Q: What are the two sequences?

A: The target is a helicase associated domain-containing protein from Glutamicibacter nicotianae, possibly just one domain of it: MAYRPRQRELDERWSERFEALREFVAESGQFPRYRTYTSETEHSLGIWLHNQHQRRTEGKLAAWRRDALDHEFAGWRGYS

The starting binder is an antibody Fv: VH: EVQLQQSGAEIVRSGASVKLSCAASGFRIFLGRIHWVKQRPEQGLEWIGWIIPAIGRTAYAPKFQGKATMTADTSSNTAYLQLSRLTSEDTAVYFCNGQKMSSSKPFGDYWGQGTTLTVSS VL: DVLMTQTPLSLPVSLGDQASISCRSSQSLLSDEGNNYLEWYLQKPGQSPKLLIYKGSNRYSGVPDRFSGSGSGTDFTLKISRVEAEDLGVYYCFQDFTDVATFGGGTKLEIK

Q: Where do they meet?

A: At the target's N-terminal loop and the helical stretch from P5 to R22, plus W64, A68 and E72. Binder residues carry H: for heavy or L: for light, target residues have no prefix, and numbering is sequential along each chain. All structures and binding outcomes here come from computed models, not measurements. Each design is compared with the template, the best one so far.

Q: Is complex formation favoured or disfavoured by R to K at position H:57 with D to G at L:96?

A: Disfavoured, in the prediction. In CDR-H2, H:R57 rests on Y3 and hydrogen-bonds to the M1 backbone; the shorter lysine keeps only the Y3 contact. In CDR-L3, glycine retains the backbone hydrogen bond to R8 but gives up aspartate's salt bridge. Either loss could contribute.

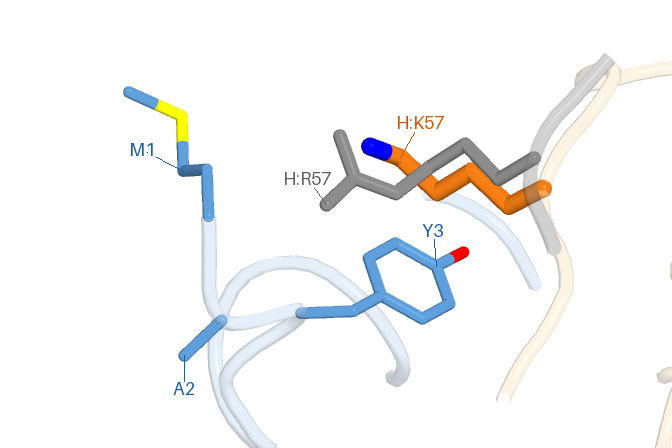
R to K at H:57 beside M1, A2 and Y3, with the old side chain gray, the new one orange and target residues blue. Each close-up shows one of several predicted models, with close polar atoms joined by dashes; some don't hold up in repeat predictions, and the text doesn't count them.

Q: How would binding shift with R to P at H:57?

A: It would likely weaken greatly. Proline holds neither M1 nor Y3, and its ring may also strain the loop. Elsewhere, H:S103 gains a hydrogen bond to E16, but L:E33 loses its salt bridge with R6.

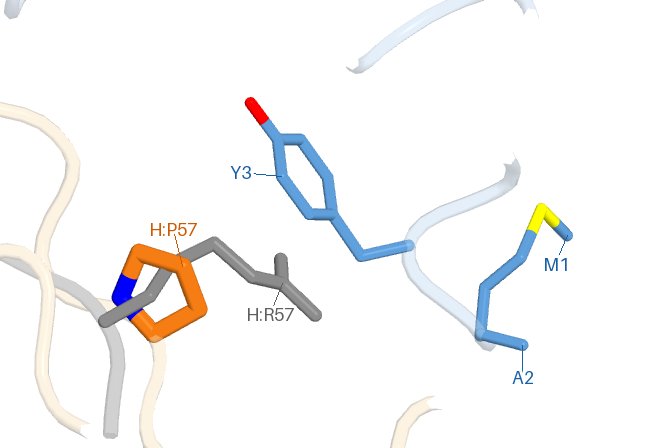
R to P at H:57, with M1, A2 and Y3.

Q: Does combining R to E at H:28, R to I at H:57, S to D at H:103 and E to Q at L:33 compromise binding?

A: Yes, it is predicted to. Reversing the charge at H:28 in CDR-H1 trades a salt bridge with E72 for one with R22, still leaving a like charge nearby. Isoleucine keeps Y3 but not M1, and glutamine loses the R6 salt bridge. In CDR-H3, H:D103 only grazes E12, and all three serine positions, H:102 to H:104, lose hydrogen bonding to E16. An acid plausibly suits that acidic patch poorly.

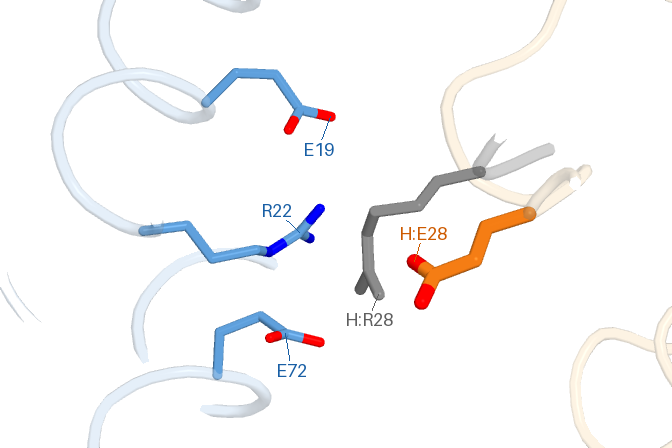
R to E at H:28, with E19, R22 and E72.

Q: How does R to F at H:33 with I to M at H:55 change affinity?

A: It probably raises it, and this design becomes the template. In CDR-H1, H:R33 sits against R8, positive beside positive. Phenylalanine keeps that contact without the charge and also reaches Y3. Methionine in CDR-H2 touches Y3, D11 and W64, just as isoleucine does, and H:S103 gains a hydrogen bond to E16. Relieved repulsion is a reasonable inference, though neither replacement is tested alone.

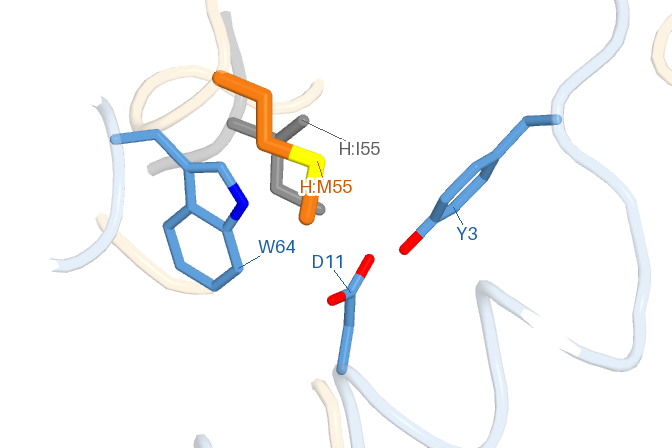
I to M at H:55, with Y3, D11 and W64.

Q: Is complex formation favoured or disfavoured by F to Y at L:97?

A: Neither; it is predicted to be about the same, so the template stays. Both rings lie against P5 from CDR-L3, and the added hydroxyl finds no partner on the target.

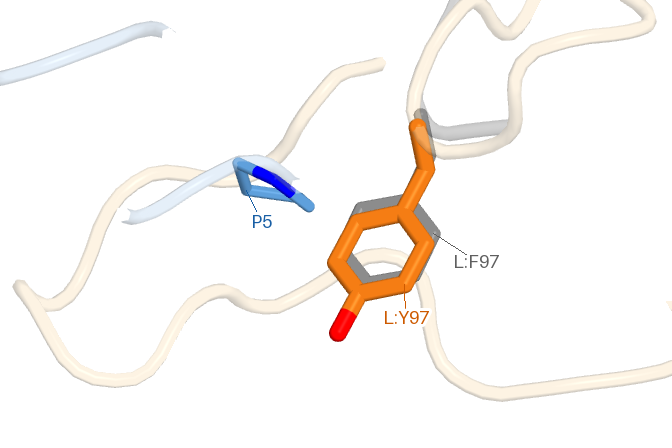
F to Y at L:97, with P5.

Q: How would binding shift with L to P at H:31, R to I at H:57, S to G at L:31 and Y to F at L:37?

A: It would likely weaken sharply. The model cannot place this binder reliably, so the new contacts are unknown. In the template, H:L31 nestles against F18 and W64, H:R57 bonds to M1, and both CDR-L1 residues hydrogen-bond to E9 through hydroxyls that these replacements remove.

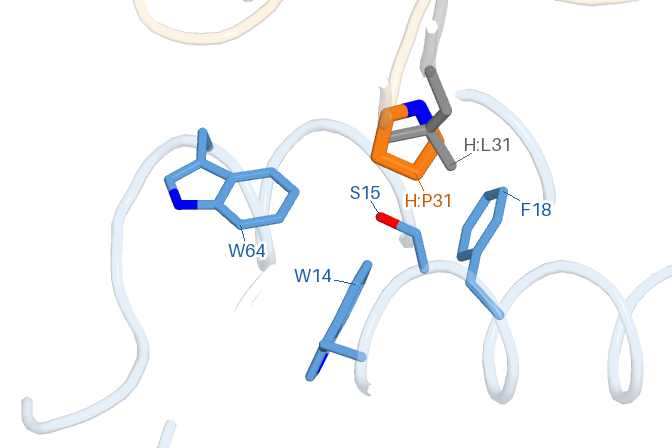
L to P at H:31, with W14, S15, F18 and W64.

Q: Does R to D at H:57 compromise binding?

A: Yes, severely, according to the prediction. Like proline, aspartate loses both M1 and Y3. It is short and cannot donate arginine's hydrogen bond. These two single replacements suggest the position needs enough reach to lie against Y3.

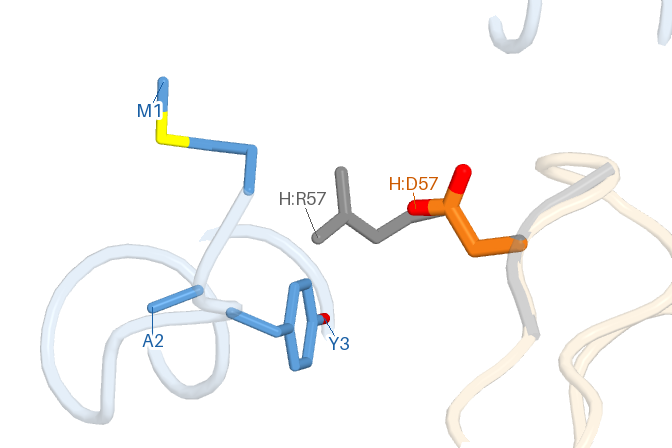
R to D at H:57, with M1, A2 and Y3.

Q: How does R to K at H:57 with S to L at H:103 change affinity?

A: It probably lowers it. Lysine again keeps Y3 without the M1 bond. Leucine touches E9 and E12 and retains the backbone bond to E16, but loses serine's side-chain bond. A greasy group among carboxylates may be a poor exchange.

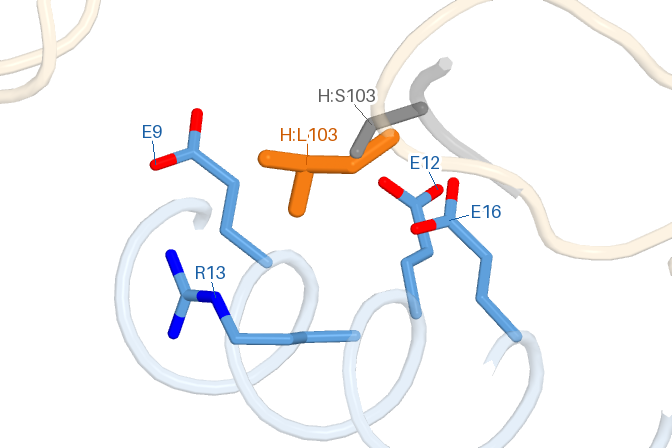
S to L at H:103, with E9, E12, R13 and E16.

Q: Is complex formation favoured or disfavoured by L to V at H:31, S to R at H:102, S to R at L:31 and D to E at L:32?

A: Strongly disfavoured in the model, which finds no dependable docking arrangement. The replacements shorten the leucine touching F18 and W64 and put bulky arginines where serines bond to E16 and E9. L:D32 has no lasting target contact to lose. The cause cannot be singled out.

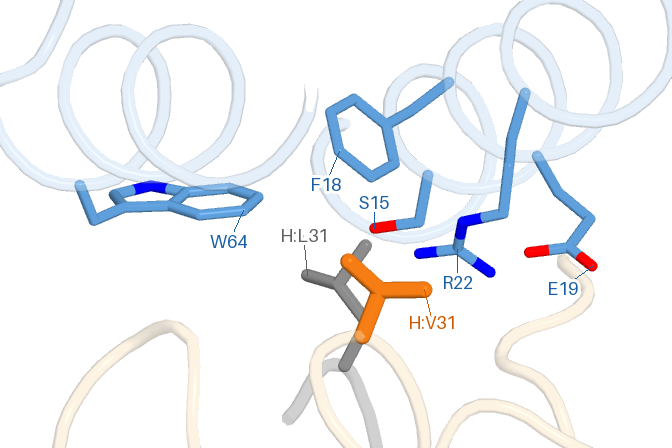
L to V at H:31, with S15, F18, E19, R22 and W64.

Q: How would binding shift with F to W at H:33 and S to N at H:104?

A: It would probably not shift, and the template is kept. Tryptophan covers Y3 and R8 as phenylalanine does, while asparagine only brushes E16, losing both of serine's hydrogen bonds. Either both replacements are tolerated or their effects cancel.

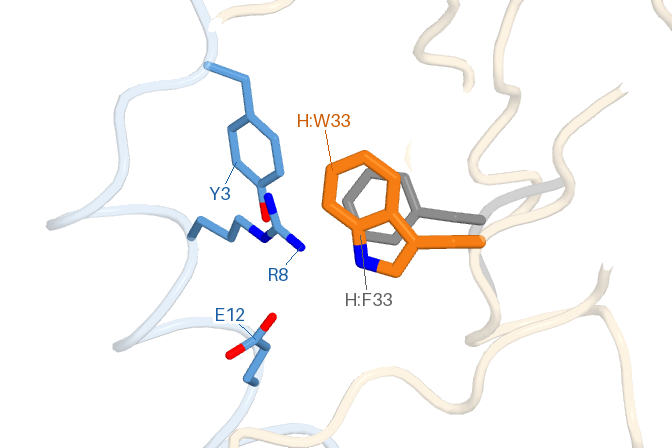
F to W at H:33, with Y3, R8 and E12.

Q: Does R to K at H:57 with S to D at H:104 compromise binding?

A: Yes, that is the prediction. The M1 bond goes, as do both bonds from H:104 to E16, although H:R28 gains a salt bridge with E19. Unlike asparagine, aspartate brings a negative charge toward E16, which may add to the cost.

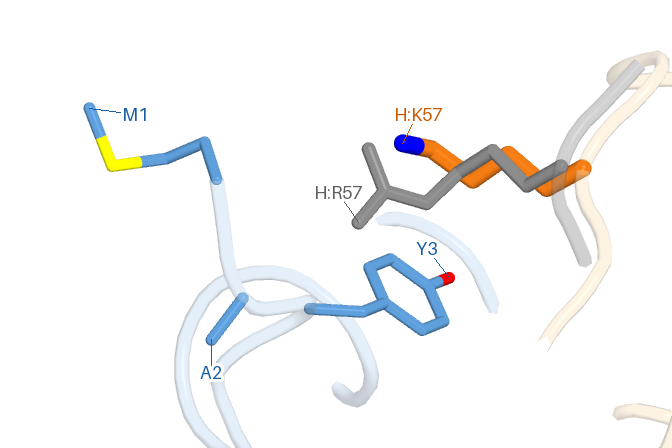
R to K at H:57, with M1, A2 and Y3.

Q: How does affinity change with G to S at H:32, R to K at H:57, K to P at H:105 and T to D at L:98?

A: It probably rises, and all four enter the template. Lysine still holds only Y3, so the M1 bond is evidently dispensable in this setting. H:32 and H:105 make no lasting target contact before or after. L:D98 now skims Y3, R4 and P5, and H:F30 gains contact with F18. Serine and proline might steady their loops, and aspartate might suit nearby R4, but the contacts do not settle which matters.

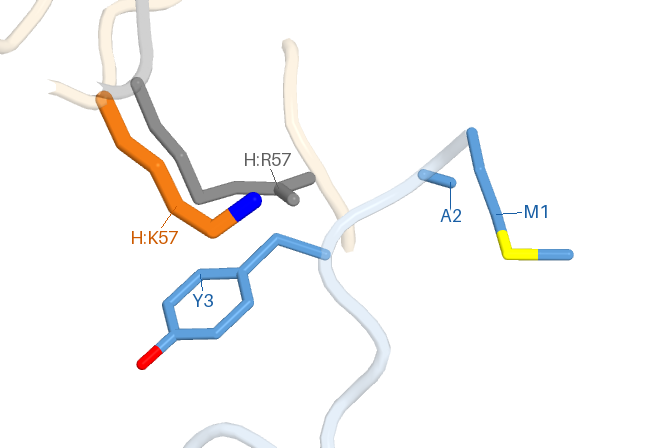
R to K at H:57, shown with target residues M1, A2 and Y3.

Q: Is complex formation favoured or disfavoured by F to W at H:30, F to R at H:33, S to R at H:103 and D to T at L:98?

A: Disfavoured, as modelled. Tryptophan keeps A68 but loses F18, and threonine gives up aspartate's light contacts. H:R103 swaps a hydrogen bond to E16 for a salt bridge with E12, yet both new arginines sit near R8, where repulsion is plausible. Elsewhere, H:A54 leaves W64 and H:M101 leaves E12.

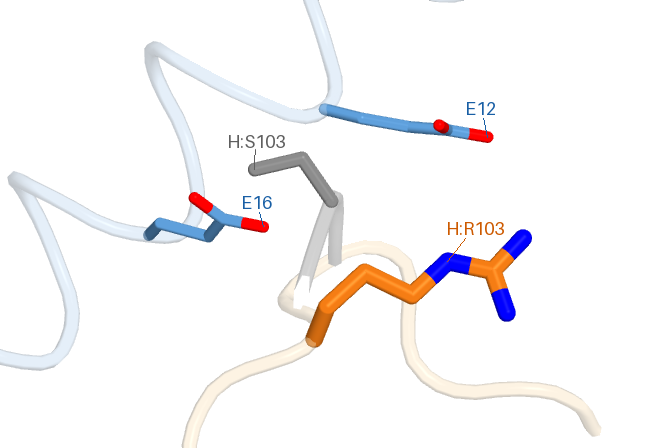
S to R at H:103, with E12 and E16 and the old binder laid onto the new pose.

Q: How would binding shift with M to R at H:101?

A: It would likely weaken. This CDR-H3 methionine lies against D11 and E12. Arginine might seem a natural partner for them, but it forms no salt bridge, keeping the E12 contact and hydrogen-bonding to Y3 instead. Although L:F97 gains a backbone bond to R8, the salt bridge from L:D96 to R8 disappears, as do the H:L31 contact with W64 and a bond from H:S104 to E16. Arginine seems to unsettle the surrounding interface.

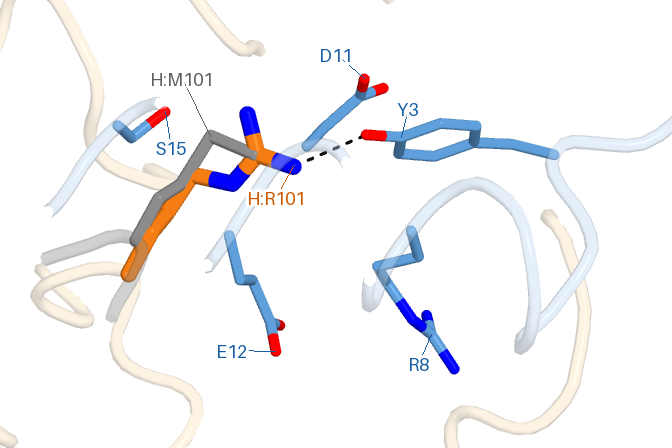
M to R at H:101, with Y3, R8, D11, E12 and S15.

Q: Does A to F at H:54 compromise binding?

A: Yes, it is expected to. Alanine in CDR-H2 fits against W64, whereas the larger ring only grazes it. H:F30 also loses A68 and H:L31 loses S15, suggesting that the extra bulk pushes the neighbouring loop away.

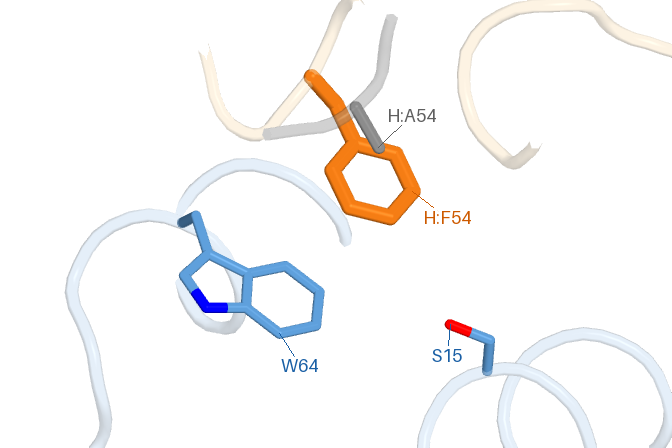
A to F at H:54, with S15 and W64.

Q: How does affinity change with S to R at H:102, S to K at H:103, S to R at L:31 and F to L at L:97?

A: It probably falls steeply. Lysine gains a salt bridge with E9 and has a backbone bond to E16, but both serine side-chain bonds to E16 vanish. L:R31 still touches P5, while leucine hardly does. The light chain also loses contacts with R6 and R8 and a bond to the Y3 backbone. Opposite charge apparently cannot make up for a poorer fit.

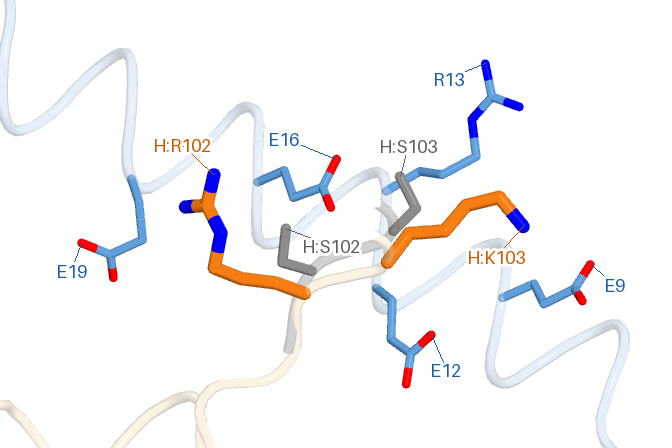
S to K at H:103 and S to R at H:102, with E9, E12, R13, E16 and E19.

Q: Is complex formation favoured or disfavoured by S to A at H:102, S to E at H:103, S to T at L:31 and F to Q at L:97?

A: The prediction is that it is disfavoured. All three CDR-H3 serine side-chain bonds to E16 go, including that of unchanged H:S104. Glutamate touches R13 and bonds to E16 through its backbone, but sits near the like charge of E9. Threonine keeps P5, while glutamine only skims Y3 and P5. The thinner E16 network is one likely contributor.

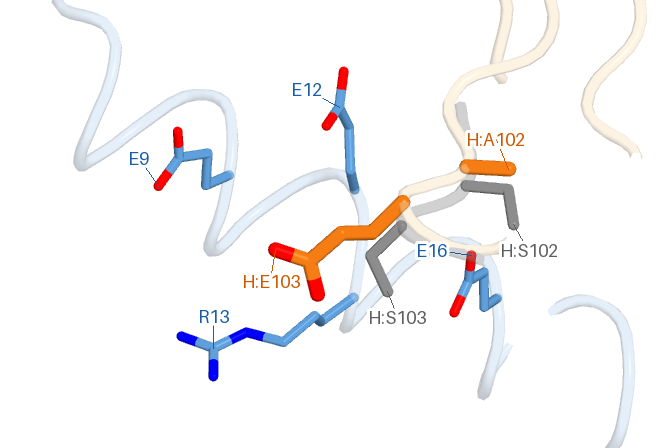
S to E at H:103 and S to A at H:102, with E9, E12, R13 and E16.

Q: How would binding shift with G to E at H:108?

A: It would probably strengthen, making this the template. Neither residue at this CDR-H3 position holds the target, but H:K100 gains contact with E19. The effect appears indirect, perhaps through loop shape.

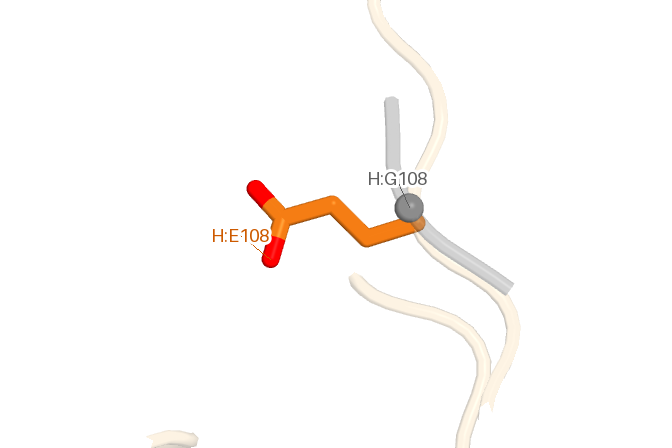
G to E at H:108, with no target residue close enough to be drawn.

Q: Which design is best overall?

A: This last one, which has a confidently modelled interface and is predicted to bind far better than the start. It carries H:S32, H:F33, H:M55, H:K57, H:P105, H:E108 and L:D98.

Its sequence is: VH: EVQLQQSGAEIVRSGASVKLSCAASGFRIFLSFIHWVKQRPEQGLEWIGWIIPAMGKTAYAPKFQGKATMTADTSSNTAYLQLSRLTSEDTAVYFCNGQKMSSSPPFEDYWGQGTTLTVSS VL: DVLMTQTPLSLPVSLGDQASISCRSSQSLLSDEGNNYLEWYLQKPGQSPKLLIYKGSNRYSGVPDRFSGSGSGTDFTLKISRVEAEDLGVYYCFQDFDDVATFGGGTKLEIK

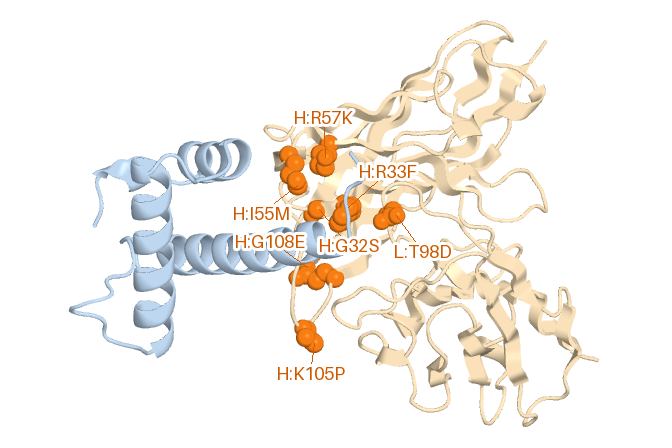
The final complex, target pale blue and binder pale orange, with side chains that differ from the start as orange spheres.

Q: What does this target want from a binder?

A: The predictions favour enclosing Y3 with an uncharged aromatic at H:33, alongside H:W50, H:I52, H:M55 and a long arginine or lysine at H:57. H:F30, H:L31 and a small H:A54 cover the hydrophobic patch of F18, W64 and A68, while H:M101 lies against D11 and E12. Small hydrogen-bonding serines suit E16, especially at H:102 and H:103. On the light chain, the favoured arrangement has L:N35 and L:Y37 bonding to E9, L:D96 pairing with R8, and phenylalanine or tyrosine at L:97 against P5. Outside the direct contacts, glutamate is favoured over glycine at H:108.

The clearest things to avoid are proline or aspartate at H:57, a bulky ring at H:54 and arginine at H:101. Positive charge beside R8 and charged replacements for the CDR-H3 serines also look unfavourable, though that evidence comes only from combined replacements.